# Mutations in a minibinder against ribonuclease VapC

The target is the bacterial ribonuclease VapC.

Target sequence: MSKGFLLNTNVLSELMRPQPATQVLGWFALQTSTQLYTSSITHAEILAGIALLPPGKRRNALAEAASQIFEEDFLGRCFDFSGSAIAHYAQVRAQRQLAGKPIDTADAQIAAIALTTNLTLVTRNTKDFEGIDNLEIINPWQPH

Starting binder sequence: GFTHLQKMKVLGSVVLYLNLKLGRPLTKEEVRKVIDFIKENWEEFLEFHKREVLEALAAEAARQ

Backbone model:
Amino acid sequence: MSKGFLLNTNVLSELMRPQPATQVLGWFALQTSTQLYTSSITHAEILAGIALLPPGKRRNALAEAASQIFEEDFLGRCFDFSGSAIAHYAQVRAQRQLAGKPIDTADAQIAAIALTTNLTLVTRNTKDFEGIDNLEIINPWQPH
Amino acid sequence: GFTHLQKMKVLGSVVLYLNLKLGRPLTKEEVRKVIDFIKENWEEFLEFHKREVLEALAAEAARQ
Repeated sequence: MSKGFLLNTNVLSELMRPQPATQVLGWFALQTSTQLYTSSITHAEILAGIALLPPGKRRNALAEAASQIFEEDFLGRCFDFSGSAIAHYAQVRAQRQLAGKPIDTADAQIAAIALTTNLTLVTRNTKDFEGIDNLEIINPWQPH
Repeated sequence: GFTHLQKMKVLGSVVLYLNLKLGRPLTKEEVRKVIDFIKENWEEFLEFHKREVLEALAAEAARQ
């Protein structure tokens, strides 16, 4: 089974900008689209962020882009937090709590999904996920 | 039409190609100029790429 990528909220938000960071654009261009996944947690975070914007052309453009992302680009590739991810969530929360570095709920859910699906987590904030066993993480803002 | 992410994938591919041809990364300003140029000529640019995809598929079929 081919390894794929779970895109965190900050990666998708970056790609929704008029001029994303060049490193992120380059990384994104190299990936096979069918190996890219996201989550309902990211979907909810993006919609919540758009709902907080003042009415106007920018909010409307972002709402349209988000609709395309989740209804077309990631159709069938957006994981819910459910099933076997629940057990990984408990392990992630316990591991971070016991290390004295509590992780917030959304990040723990996303990490759990990545672990359950055997996907590499793609995020700008790799420090938010440090010390989670078996979690592969990359930051597309940083060249290798 | 193309979604915003599909457009970003095409733009990223063009930037990577130009980096290779120049032997160096494009500057932020150069990337901005490329993005602006492609956005102004989006339909022409897409039609050119569709033709290349069709040619690649025809070549693959001939090898079968």

All structures and binding effects described here are predicted by computation, and none has been measured in a laboratory.

1. We begin with Leu5Pro/Gln6Ala, in the binder's first helix, and this candidate scores far below the starting design. Leu5 normally nestles against target Leu15, Ile69, Asp73 and Phe74, while binder Gln6 only grazes Asp73. The mutant cannot be placed reliably on the target. Proline probably both removes a hydrophobic anchor and disturbs the helix, although we cannot separate the two mutations. The starting design remains the current lead.

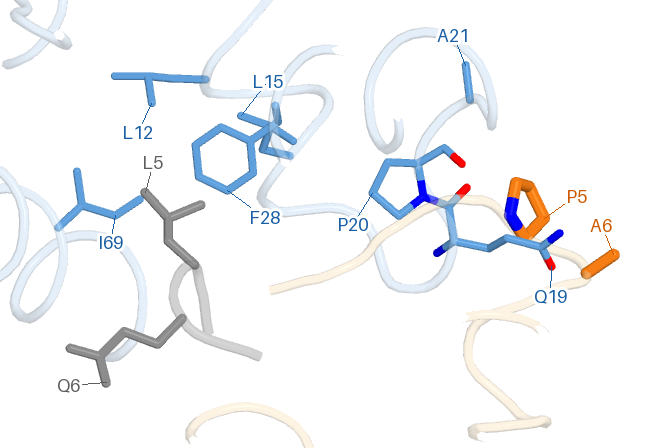
Leu5Pro/Gln6Ala is overlaid on the earlier design's pose, with old side chains in gray, new ones in orange, and target residues, including Leu15, Phe28 and Ile69, in blue. Dashes in these pictures mark polar contacts in a single prediction; some don't hold up in repeat predictions, and the text doesn't count them.

2. Val31Gly, in the second helix, is predicted to improve binding greatly. Valine and glycine both just brush target Gln19 and Thr22, and the contacts change elsewhere. Binder His4 trades packing against target Met16 for Ala65 and Ile69, and the backbone of binder Leu5 gains a hydrogen bond to target Asp73. Binder Thr3 and Met8 let go of target Gln68 and Pro20, respectively. Removing the side chain may let the binder settle into a better fit. This candidate becomes the current lead.

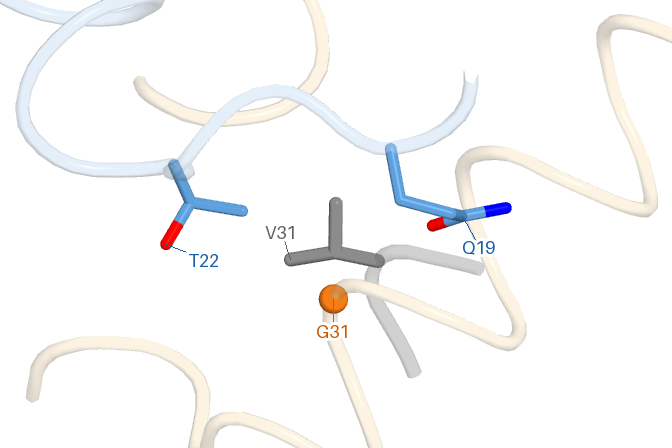
Val31Gly is shown with target Gln19 and Thr22.

3. With His4Leu, in the first helix, predicted binding is essentially unchanged. Histidine hydrogen-bonds to the backbone of target Leu15 and rests against Ala65 and Ile69, while its own backbone bonds to target Gln68. Leucine lacks those bonds and lies against target Met16 and Ala65, and the backbone bond from binder Leu5 to target Asp73 also goes. Hydrophobic packing perhaps offsets the polar losses. We keep His4.

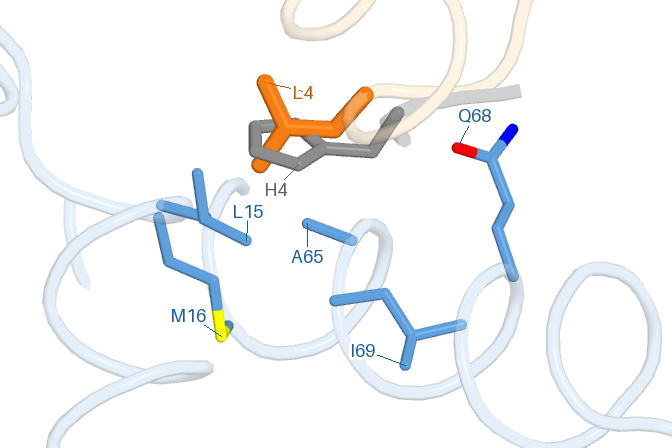
His4Leu is shown with target Leu15, Met16, Ala65, Gln68 and Ile69.

4. Next comes Asp36Tyr, in the second helix, which scores level with the current lead. Aspartate forms a hydrogen bond with Gln19 in a target loop, whereas tyrosine makes only glancing contact. That bond appears to be worth little, as is common where water can compete. The mutation is not carried forward.

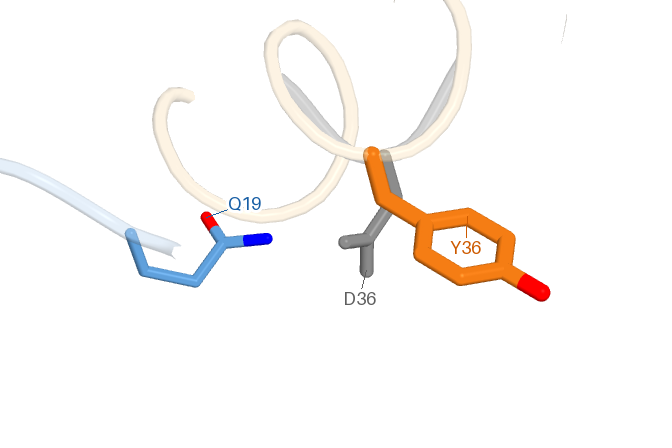
Asp36Tyr appears beside target Gln19.

5. Ser13Val, in the first helix, makes no appreciable difference to predicted binding. Both the polar serine and the hydrophobic valine only skim target Ala29, which suggests a tolerant position at the rim of the interface. Ser13 stays.

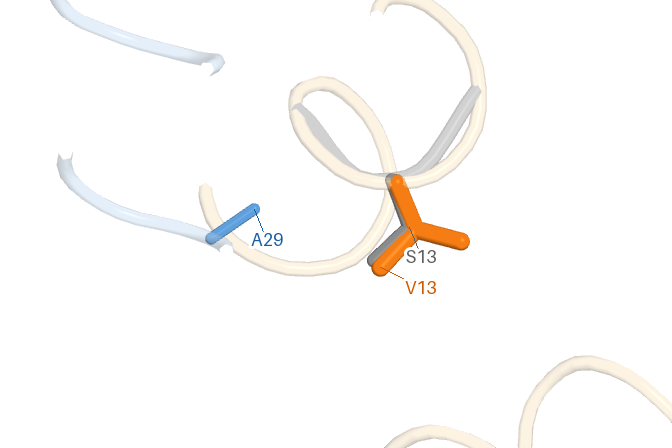
Ser13Val is drawn with target Ala29.

6. Thr3Ile, in the loop before the first helix, is predicted to impair binding. Both side chains lie against target Glu72 and Asp73, but only threonine hydrogen-bonds to Asp73. The likely cost is the loss of a hydroxyl suited to this acidic patch, with a nonpolar group left in its place. We retain Thr3.

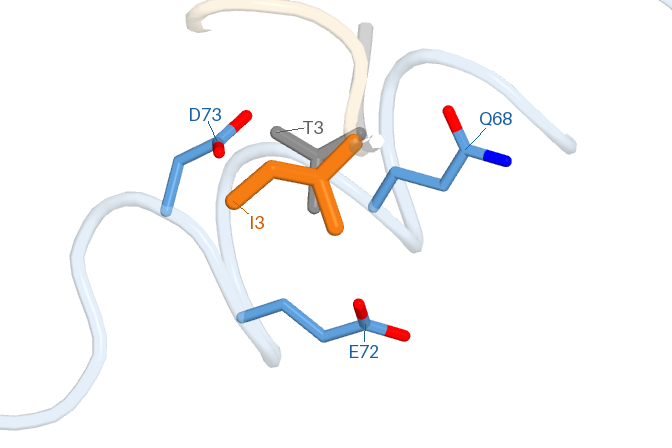
Thr3Ile is shown with target Gln68, Glu72 and Asp73.

7. Leu16His/Ile35Asn alters the first and second helices together, and it scores far below the current lead. Leucine covers target Gly26 and Leu30, while histidine reaches only Leu30. Isoleucine spans target Gln19 and Leu25, while asparagine keeps only Gln19. Among other shifts, binder Met8 loses target Leu15. Both mutations put polar groups where nonpolar packing was, so either or both could be responsible. Neither is kept.

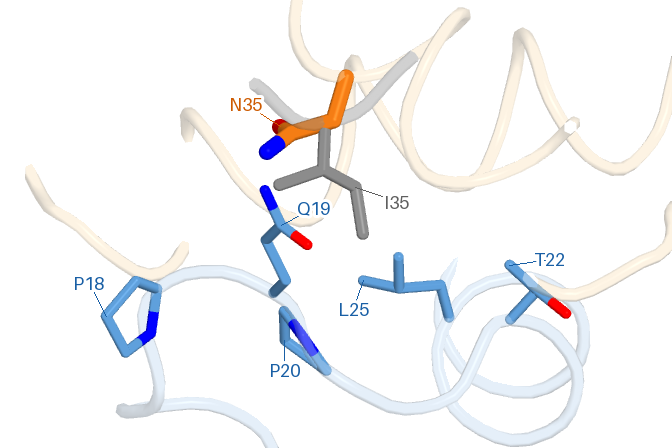
Ile35Asn is shown with target Pro18, Gln19, Pro20, Thr22 and Leu25.

8. Back in the first helix, Val15Ser scores below the current lead. Valine sits snugly against target Thr22, which the smaller serine hardly reaches. Threonine has a methyl group as well as a hydroxyl, and valine plausibly makes use of that nonpolar surface. The lead is unchanged.

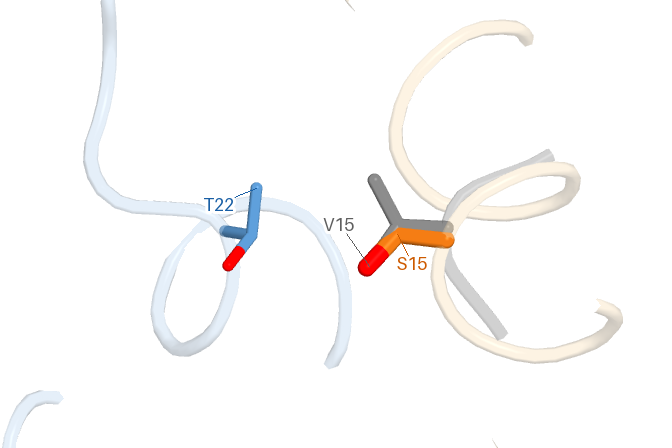
Val15Ser appears beside target Thr22.

9. At the same position, Val15His is predicted to impair binding severely. Histidine still rests against target Thr22, so lost contact does not explain the result. Taking serine and histidine together, we can infer a preference for a side chain that is both compact and hydrophobic. Val15 stays.

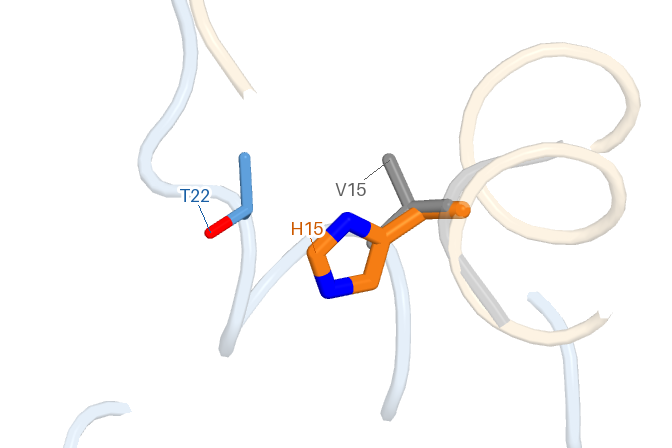
Val15His is drawn with target Thr22.

10. The candidate Gly12Leu/Arg32Ser scores far below the current lead. In the first helix, Gly12 lightly contacts target Leu25, Gly26 and Ala29, and in the second, binder Arg32 leans on target Gln19. No dependable binding arrangement emerges for the mutant. Leucine may be too large for the gap between the binder and target helices, although losing the arginine could also matter. We set both mutations aside.

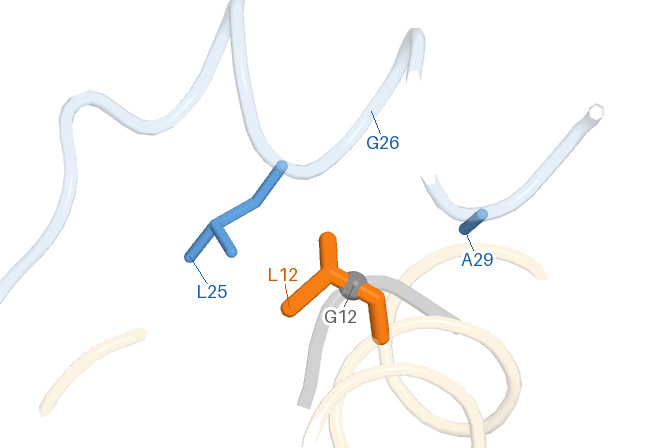
Gly12Leu is shown with target Leu25, Gly26 and Ala29.

11. Turning to the third helix, Phe45Val is predicted to improve binding. Neither side chain makes lasting contact with the target, though binder His4 regains its packing against target Met16. A shift in how the binder's helices fit together is possible, but the contacts offer no direct explanation. This candidate, carrying Gly31 and Val45, becomes the current lead.

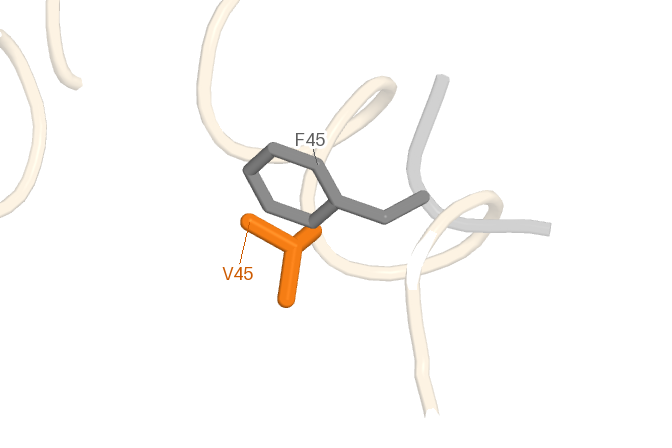
Phe45Val is shown with no target residue near enough to draw.

12. Gly31Ser/Ile35Asn, both in the second helix, is predicted to impair binding greatly. Serine only grazes target Thr22, and asparagine gives up isoleucine's packing on target Gln19 and Leu25 for a faint touch on Gln19. Binder Lys39 also loses its hydrogen bond to the backbone of target Pro18. Both candidates containing Ile35Asn fare badly, which casts suspicion on it, but neither tests it alone. The lead stands.

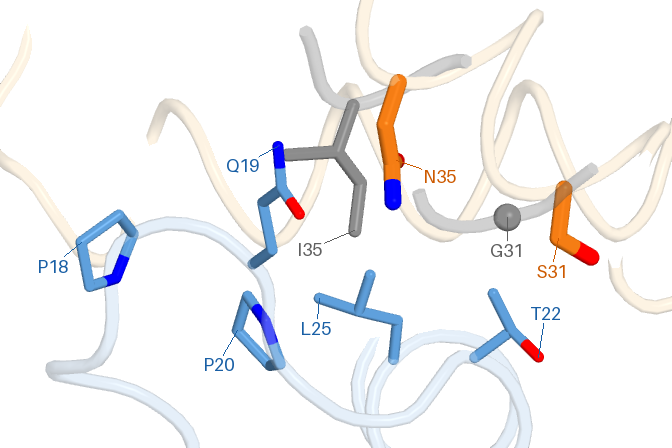
Gly31Ser/Ile35Asn is shown with target Pro18, Gln19, Pro20, Thr22 and Leu25.

13. Asp36Glu scores about the same as the current lead. The longer side chain keeps the negative charge but loses the hydrogen bond to target Gln19, and binder His4 slips off target Ile69. As with tyrosine at this position, the bond looks dispensable. We stay with Asp36.

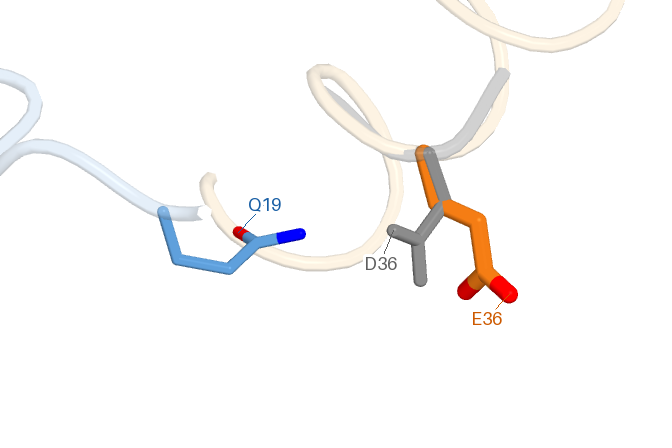
Asp36Glu appears beside target Gln19.

14. With Ile35Tyr, the candidate scores far below the current lead. Tyrosine keeps contact with target Gln19 but meets Pro20 in the loop instead of Leu25 in the helix. The first helix is affected too: binder Met8 exchanges target Leu15 for Pro20, binder His4 loses target Ile69, and binder Leu5 loses its backbone bond to target Asp73. The bulky ring may nudge the binder out of position. Ile35 is retained.

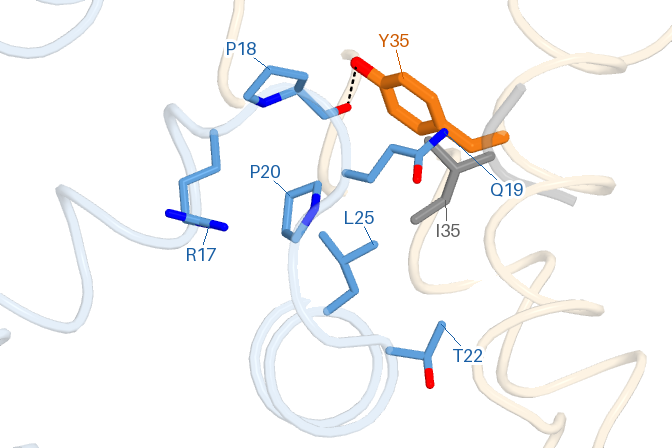
Ile35Tyr is shown with target residues including Gln19, Pro20 and Leu25.

15. Leu11Tyr/Glu55Pro, in the first and third helices, is predicted to improve binding. Tyrosine lies against target Leu25 just as leucine does, and binder position 55 has no persistent target contact before or after. The ring may cover Leu25 more fully, or proline may alter the third helix, but the contacts do not tell us which mutation helps. Both pass into the current lead.

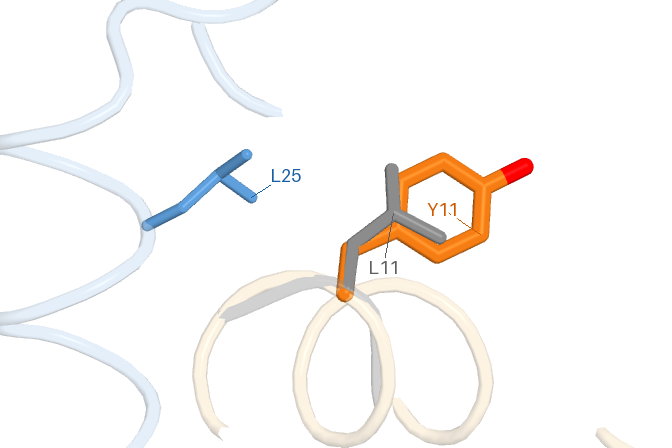
Leu11Tyr is drawn with target Leu25.

16. Ser13Glu/Lys39Asn, in the first and second helices, leaves predicted binding about where it was. Glutamate, like serine, only brushes target Ala29. Asparagine loses lysine's hydrogen bond to the backbone of target Pro18. Meanwhile, binder Lys9 switches from packing against target Ala29 to bonding with its backbone, and binder Ile35 picks up target Pro20. These changes may cancel, or each may matter little. Neither mutation is adopted.

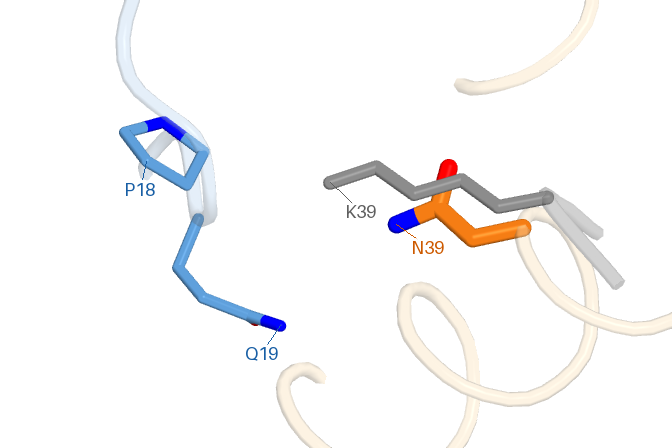
Lys39Asn is shown with target Pro18 and Gln19.

The best design overall is candidate 15, which carries Leu11Tyr/Val31Gly/Phe45Val/Glu55Pro. It scores far above the starting design, and its interface is predicted with confidence.

Final binder sequence: GFTHLQKMKVYGSVVLYLNLKLGRPLTKEEGRKVIDFIKENWEEVLEFHKREVLPALAAEAARQ

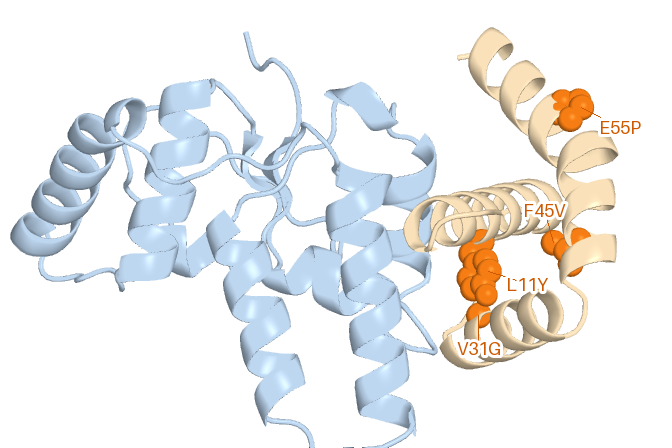
The final complex is shown with the target in pale blue, the binder in pale orange, and the side chains that differ from the start as orange spheres.

So what does this target want from a binder? The predictions favor a first helix with a hydrophobic face. Binder Leu5 and Met8 together cover target Leu15, Leu25, Phe28, Ile69 and Phe74, binder Tyr11 meets target Leu25, and binder Leu16 meets target Gly26 and Leu30. Compact, branched, nonpolar side chains are favored at binder Val15, against target Thr22, and on the second helix at binder Ile35, against target Gln19 and Leu25. Glycine is favored over valine at binder position 31, and position 12 probably needs to stay small too.

Among the polar contacts, the hydroxyl of binder Thr3 beside target Asp73 has the clearest support, while binder positions 4, 13, 36 and 39 tolerate the replacements tried. Away from the interface, valine is favored over phenylalanine at binder position 45. The predictions argue against isoleucine at binder position 3, serine or histidine at 15, and tyrosine at 35. With less certainty, because the mutations come in pairs, they also argue against proline at 5, bulk at 12, and polar replacements at 16 and 35.